Side chain replacements in a minibinder against an ArsR-type protein

The target was a bacterial HTH arsR-type domain-containing protein.

Target sequence: MHAQVCSVLSNAKRLEIIGLLREGEKTAGDLTKEMGIPKANVSQQLTVLRDKGILTSRREGRRIYYRLSFPKMLKAYDLLRQVLLERLQEQGDAAALIRGKSHE

Starting binder: SDRLVEIVAEALTAFYEAFEESGNLPEWFSEETLEKLKDRARRDPENAREILIRAADRLFKEVL

A model of the two together, with the target as the first chain:
């Protein structure tokens, strides 16, 4: 089994960032406010996504604005996520069935 | 299942279109290859998810 089931989806914070950028470019500060997590964590995820080419950035004064490099990649990400979530839901459905019978 | 295979085929197409539009489509991921991958997923549903994952992983490695 390939343990890299989804390096693109391996971090929920990366998916959240991609989703927030659907509306347009944002700074790390904007994302930090919207996500409610430490700015260092946001900056780390932005660095990963930019290094992989998923995001691009531009500098305007003291601020760096991030945006999706390939807006149509959102469709591909959503479908990939659906494939992975369907597998997880199959496992969760089995766990929920067992839980419902014996409640734990 | 049949739904999973259809989603996999749609995802492969979406990756192809996104990389083609951006000008980052690698040589190996031609329209012919796209159709071959989709056909393989349909003929081998048990491995459809893996086909998508490997293709996506390769695309990201080559774009980096």
């Amino acid at each position: 089994m390939h343990a890299q089931v989804c390096s693109v989806l391996s971090n929920a914070k990366r998916l959240e960032i991609i989703g927030l950028l659907r509306e347009g470019e944002k700074t790390a500060g904007d994302l930090t406010k919207e996500m409610g997590i430490p700015k260092a964590n946001v900056s780390q995820q932005l660095t990963v996504l930019r290094d992989k080419g998923i995001l691009t950035s531009r500098r305007e004064g003291r601020r760096i604005y991030y945006r999706l490099s390939f807006p149509k990649m959102l469709k591909a990400y959503d479908l990939l996520r659906q494939v992975l979530l369907e597998r997880l839901q199959e496992q969760g459905d089995a766990a929920a069935l067992i839980r419902g019978k014996s409640h734990e | 299942s049949d739904r999973l295979v259809e989603i996999v085929a749609e995802a492969l197409t979406a990756f192809y279109e996104a990389f083609e539009e951006s000008g980052n489509l690698p040589e190996w991921f031609s329209e012919e290859t796209l159709e071959k991958l989709k056909d393989r997923a349909r003929r081998d549903p048990e491995n459809a998810r893996e086909i998508l994952i490997r293709a996506a992983d390769r695309l990201f490695k080559e774009v980096l």

All structures here were computed, so every effect on binding is a prediction rather than a measurement.

With I7L and V8E, the first step, the binder's predicted hold on the target loosened. In binder helix 1, I7 had rested against target Q82 and V83, whereas L7 kept only Q82. E8 pressed on target V83, which valine had only grazed, putting a charge beside a nonpolar side chain. The starting design remained the baseline, the best so far.

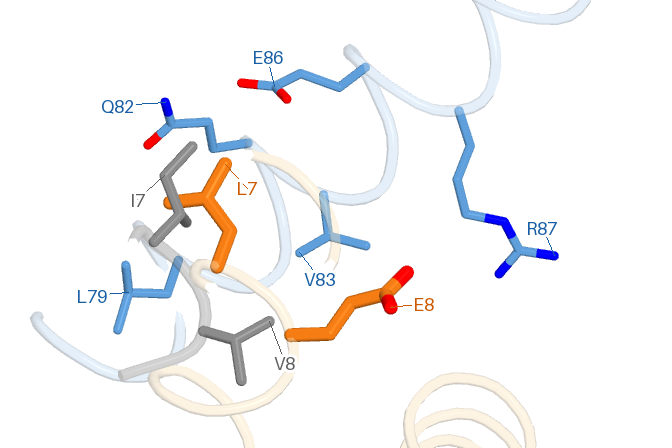
I7L and V8E near target Q82 and V83, with old side chains gray, new ones orange and target residues blue. The close-ups each come from a single predicted structure, whose polar contacts are dashed; the text follows the consensus of the predictions, so the two can differ.

Introducing I7L alone raised predicted binding, and it entered the baseline. Leucine kept both target Q82 and V83, while binder V8 settled against V83, although binder E21 lost its salt bridge to target K72. The comparison pointed to V8E as the earlier liability, probably because glutamate suited that nonpolar patch poorly.

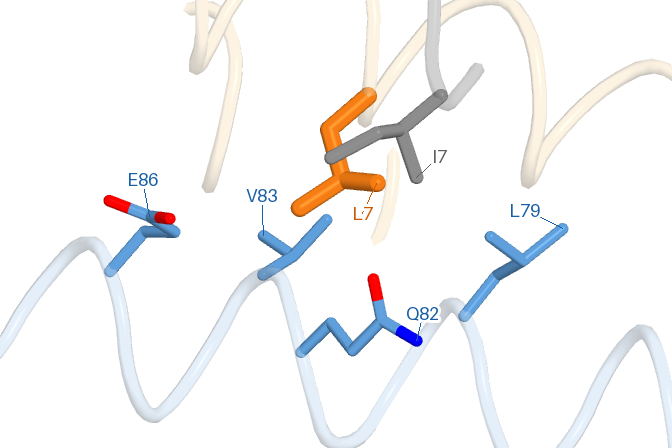
I7L beside target L79, Q82, V83 and E86.

Taken together, L7A and N24Y appeared to disfavor modelled binding. Alanine hardly reached target V83, and binder V8 and E10 lost their contacts with target V83 and L79. Y24, in a binder loop, leaned on target F70. Lost packing around the shortened side chain was a plausible cause, though neither replacement was isolated.

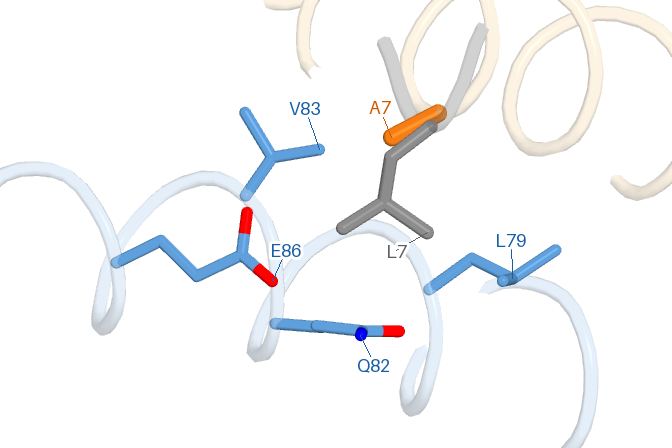
L7A beside target L79, Q82 and V83.

Under the R3Y and D57P variant, interaction was predicted to be disfavored. Binder R3, early in helix 1, had formed a salt bridge with target E86, while tyrosine merely brushed target Q82. In binder helix 3, P57 gave up the aspartate's contact with target L9. Proline lacks a backbone NH and may also have strained that helix.

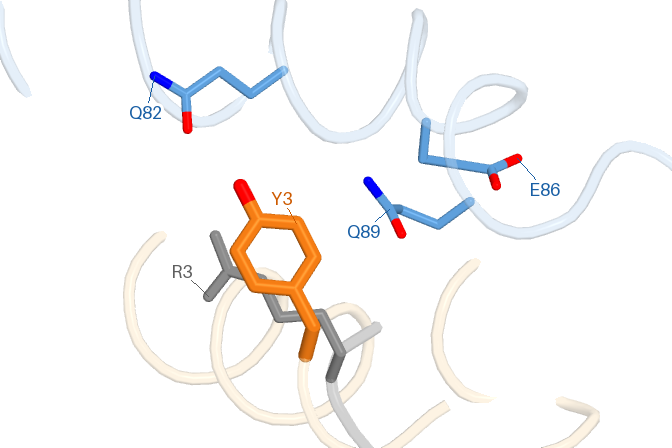
R3Y near target Q82, E86 and Q89.

With E21Y and A41V, the computed hold tightened greatly, and both joined the baseline. E21, in binder helix 1, had touched target P71 and K72 and hydrogen bonded to the K72 backbone. Y21 instead lay against target F70 and K72, where a ring could suit both the phenylalanine and the lysine's hydrocarbon stem. Binder F60 also gained target I18. V41, in helix 2, made no lasting target contact, but an indirect contribution could not be excluded.

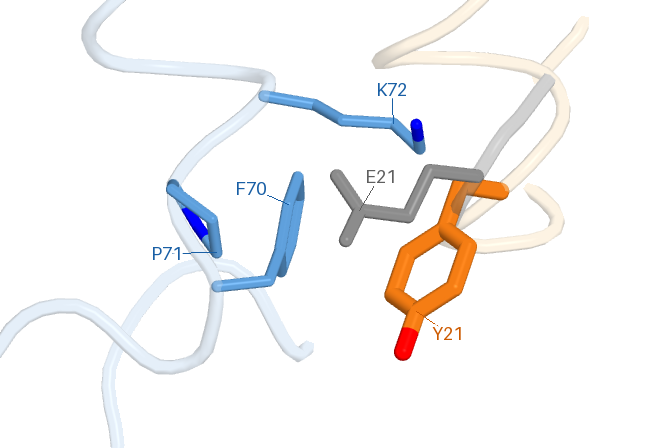
E21Y beside target F70, P71 and K72.

Introducing R3S and F60I lowered expected binding. Serine gave up the salt bridge to target E86. In binder helix 3, F60 had contacted target N11, L15 and I18, with a backbone hydrogen bond to N11. The smaller isoleucine lost I18 and that bond. Either replacement could have accounted for the decline.

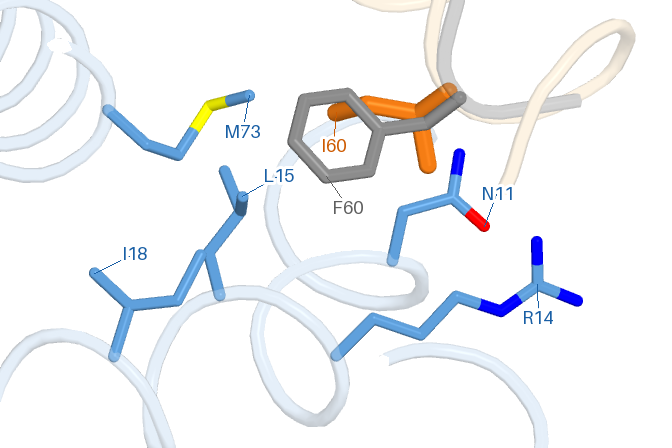
F60I among target N11, R14, L15 and I18.

As a pair, R3K and L64I appeared to disfavor predicted binding strongly. Lysine preserved the salt bridge to target E86. The binder's terminal L64 had nestled against target K52 and I54, its backbone hydrogen bonded to target R14, but isoleucine only skimmed K52. This suggested that side chain shape mattered at the terminus, beyond being nonpolar.

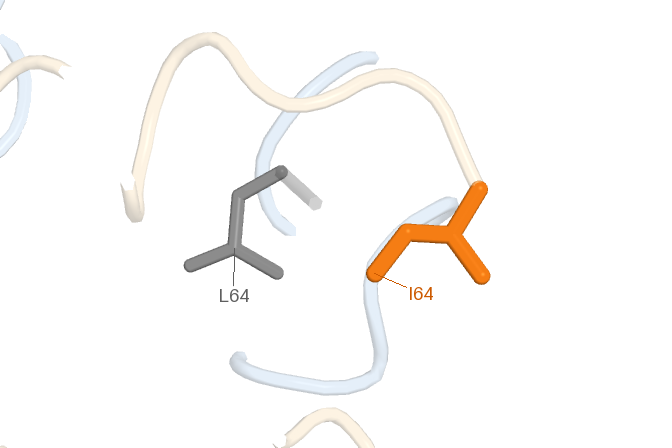
L64I, with the old binder laid onto the new pose and no target residue close enough to draw.

Under the R3K and N24E variant, modelled interaction was strongly disfavored. This time lysine held no steady target contact. Binder N24 had hydrogen bonded to the backbone of target K52, which glutamate scarcely touched. An amide can donate a hydrogen bond and a carboxylate cannot, which may explain that loss.

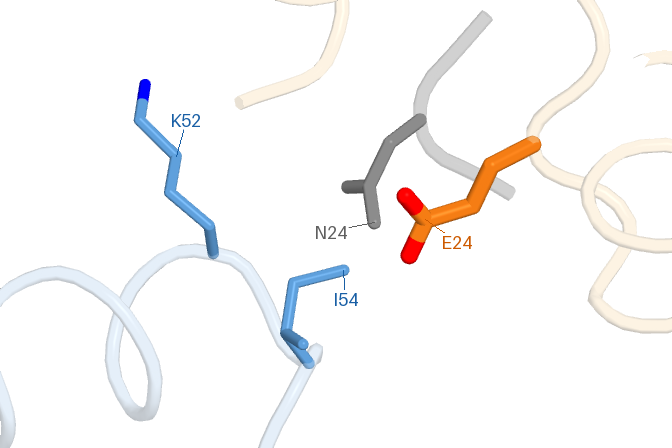
N24E near target K52 and I54.

With E17T, the predicted hold loosened sharply. E17, in binder helix 1, had only brushed target K72, and threonine made no lasting contact, so the contacts did not explain so large an effect. Threonine's poorer fit to helices, or lost attraction to the lysine, might have contributed.

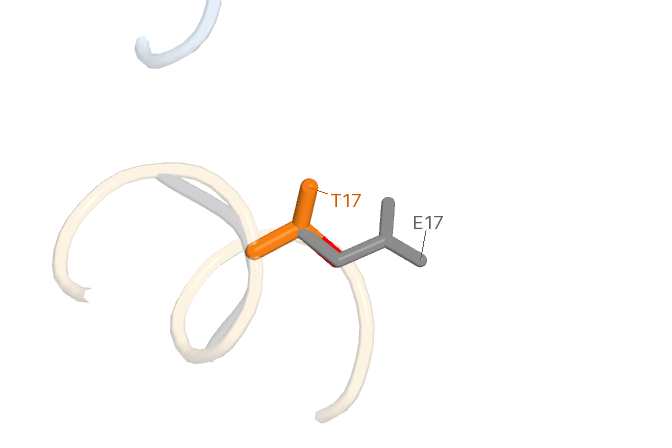
E17T, with the old binder laid onto the new pose and no target residue near enough to show.

Introducing F15I and V63E greatly lowered computed binding. F15, in binder helix 1, had spanned target A76 and L80. Isoleucine kept only L80, and binder F19 lost target M73. In helix 3, E63 lost valine's faint contact with target K52. Thinner nonpolar packing was a likely cost, though inseparable from the added charge.

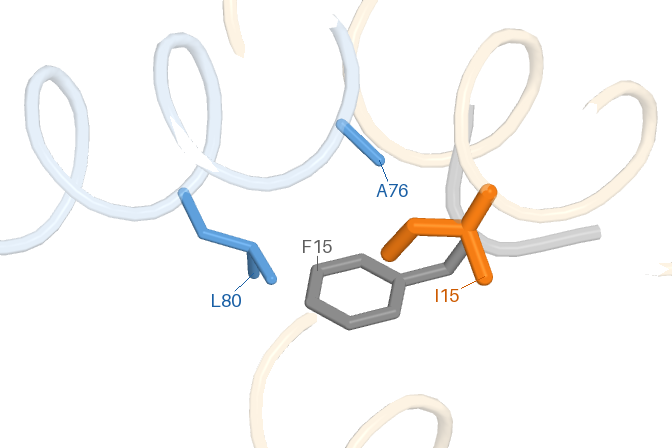
F15I beside target A76 and L80.

Taken together, A55V and A56V appeared to favor modelled binding, and both passed into the baseline. In binder helix 3, position 55 had no steady target contact before or after, while V56 lightly touched target L15 as well as the L80 that alanine had grazed. Binder L7 shifted from target V83 to E86. These small changes left the gain largely unexplained, although the extra bulk may have improved the helix's fit.

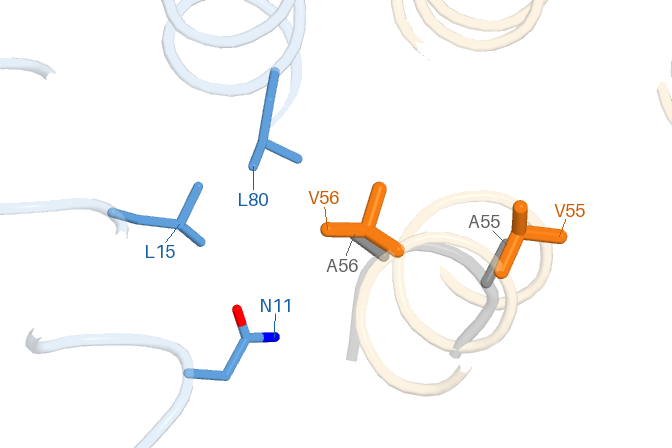
A55V and A56V with target N11, L15 and L80.

Under the F15I and D57A variant, interaction was expected to be disfavored. I15 lost target L80 and hardly reached target A76. A57 met target Q4, replacing the aspartate's faint contacts with target V8 and N11, and binder F60 lost target I18. Again, isoleucine seemed unable to cover the surface that phenylalanine had.

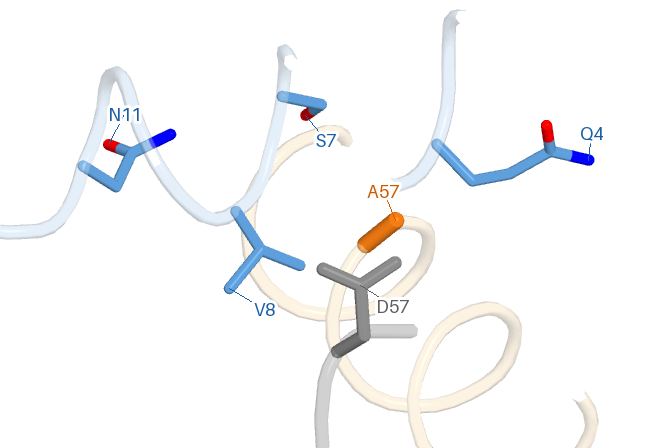
D57A near target Q4, S7, V8 and N11.

With Y21E and L64Q, the modelled hold loosened greatly. Glutamate still lay against target F70 and K72, but glutamine lost the terminal contacts with target R14, K52 and I54. Binder F60 also left target N11, L15 and I18 for L49. A polar terminus may have unseated this end of the binder, though removing the tyrosine could also have mattered.

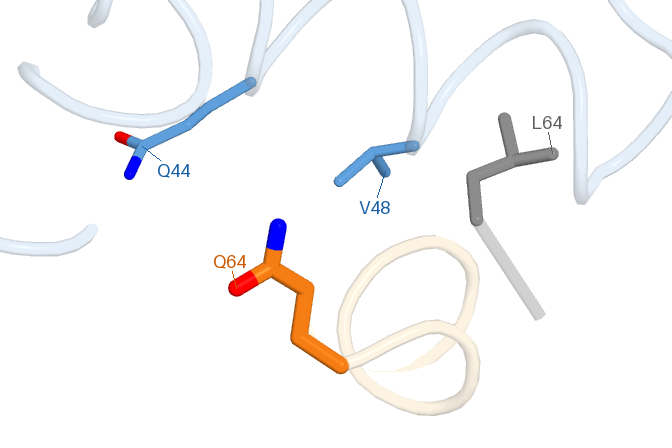
L64Q near target Q44 and V48, with the old binder laid onto the new pose.

Introducing A14P and D57K sharply lowered predicted binding. Binder A14 had sat against target A76, and D57 had grazed target V8 and N11. The variant could not be placed reliably on the target, so its contacts were unknown. A proline in the middle of helix 1 was a plausible source of disruption.

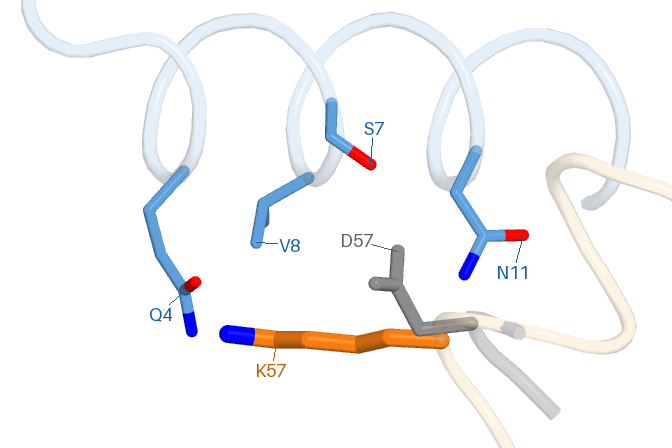
D57K near target Q4, S7, V8 and N11, with the variant laid onto the earlier design's pose.

As a pair, A9I and R43S appeared roughly neutral for predicted binding, and the baseline stayed as it was. Neither position, in binder helices 1 and 2 respectively, held a steady target contact before or after, which probably explained the tolerance.

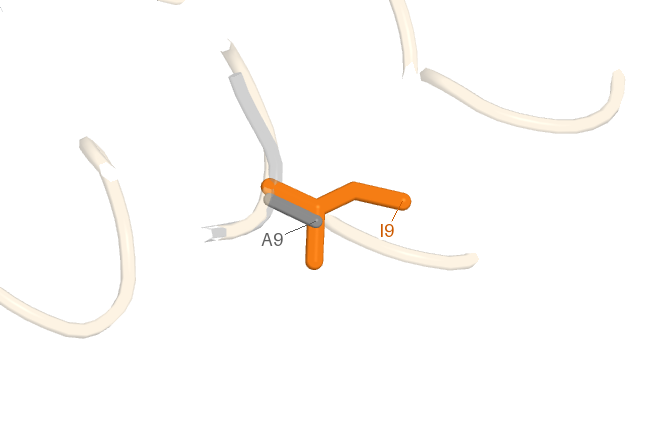
A9I, with no target residue close enough to draw.

Under the A18M and D57E variant, computed interaction was strongly disfavored. A18, in binder helix 1, had fitted against target K72 and M73. Methionine contacted target F70 and M73, while binder F19 lost M73 and binder Y21 lost K72, suggesting that the longer side chain displaced its neighbors. E57 gained target L9 and a hydrogen bond to the backbone of target S10, without rescuing the pair.

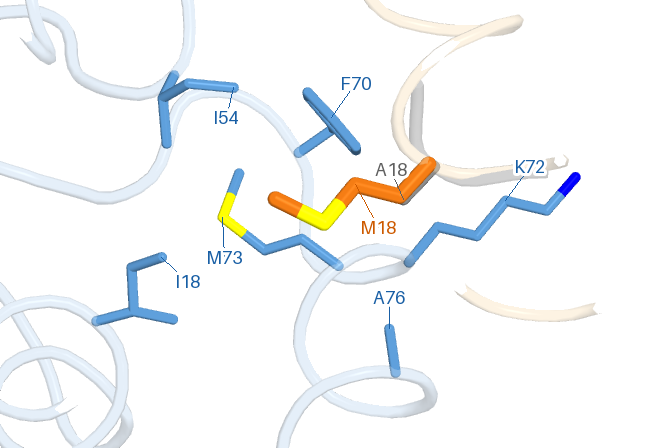
A18M among target I54, F70, K72 and M73.

With E10S and A18F, the predicted hold loosened greatly. In binder helix 1, serine retained glutamate's contact with target L79. F18 reached target I54, F70 and M73, but binder F19 again lost M73. As with methionine, the new contacts may have reflected crowding more than a better fit.

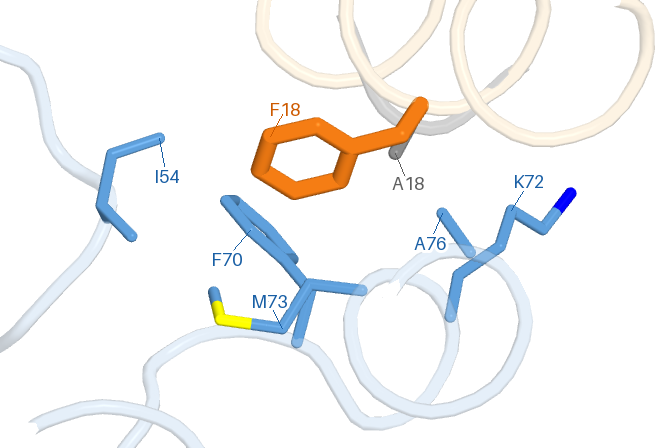
A18F among target I54, F70, K72 and M73.

The best design overall carried I7L, E21Y, A41V, A55V and A56V. It was predicted to bind far better than the start, and its interface was modelled with confidence.

Final binder: SDRLVELVAEALTAFYEAFEYSGNLPEWFSEETLEKLKDRVRRDPENAREILIRVVDRLFKEVL

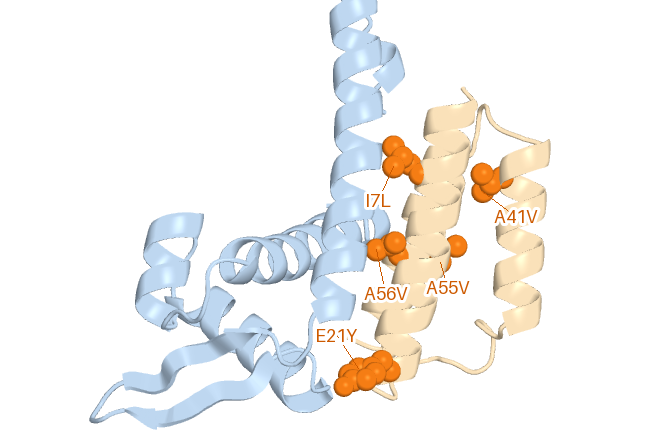
The final complex, with the target pale blue, the binder pale orange and side chains that differ from the start as orange spheres.

The predictions favored a largely nonpolar face built from binder helices 1 and 3. On helix 1, this meant leucine at 7 against target Q82 and E86, valine at 8 against target V83, and phenylalanine at 15 across target A76 and L80. A small A18 appeared to leave room for binder F19 on target M73 and for an aromatic Y21 on target F70 and K72. On helix 3, binder L52 and I53 covered target L80, V83 and L84, valines at 55 and 56 were favored together, and the F60 ring lay against target N11, R14, L15 and I18. The terminal leucine met target K52 and I54. Among the binder's polar residues, the predictions favored keeping R3 for its salt bridge to target E86, N24 for its hydrogen bond to the target K52 backbone, and glutamate over threonine at 17.

The predictions argued against a negative charge at binder position 8, smaller side chains at 7, 15 or 60, bulk at 18, isoleucine or glutamine at 64, and proline within the contacting helices. Every variant that replaced binder D57 also fared worse. Most of these warnings came from paired replacements, so assigning them to single positions remained an inference.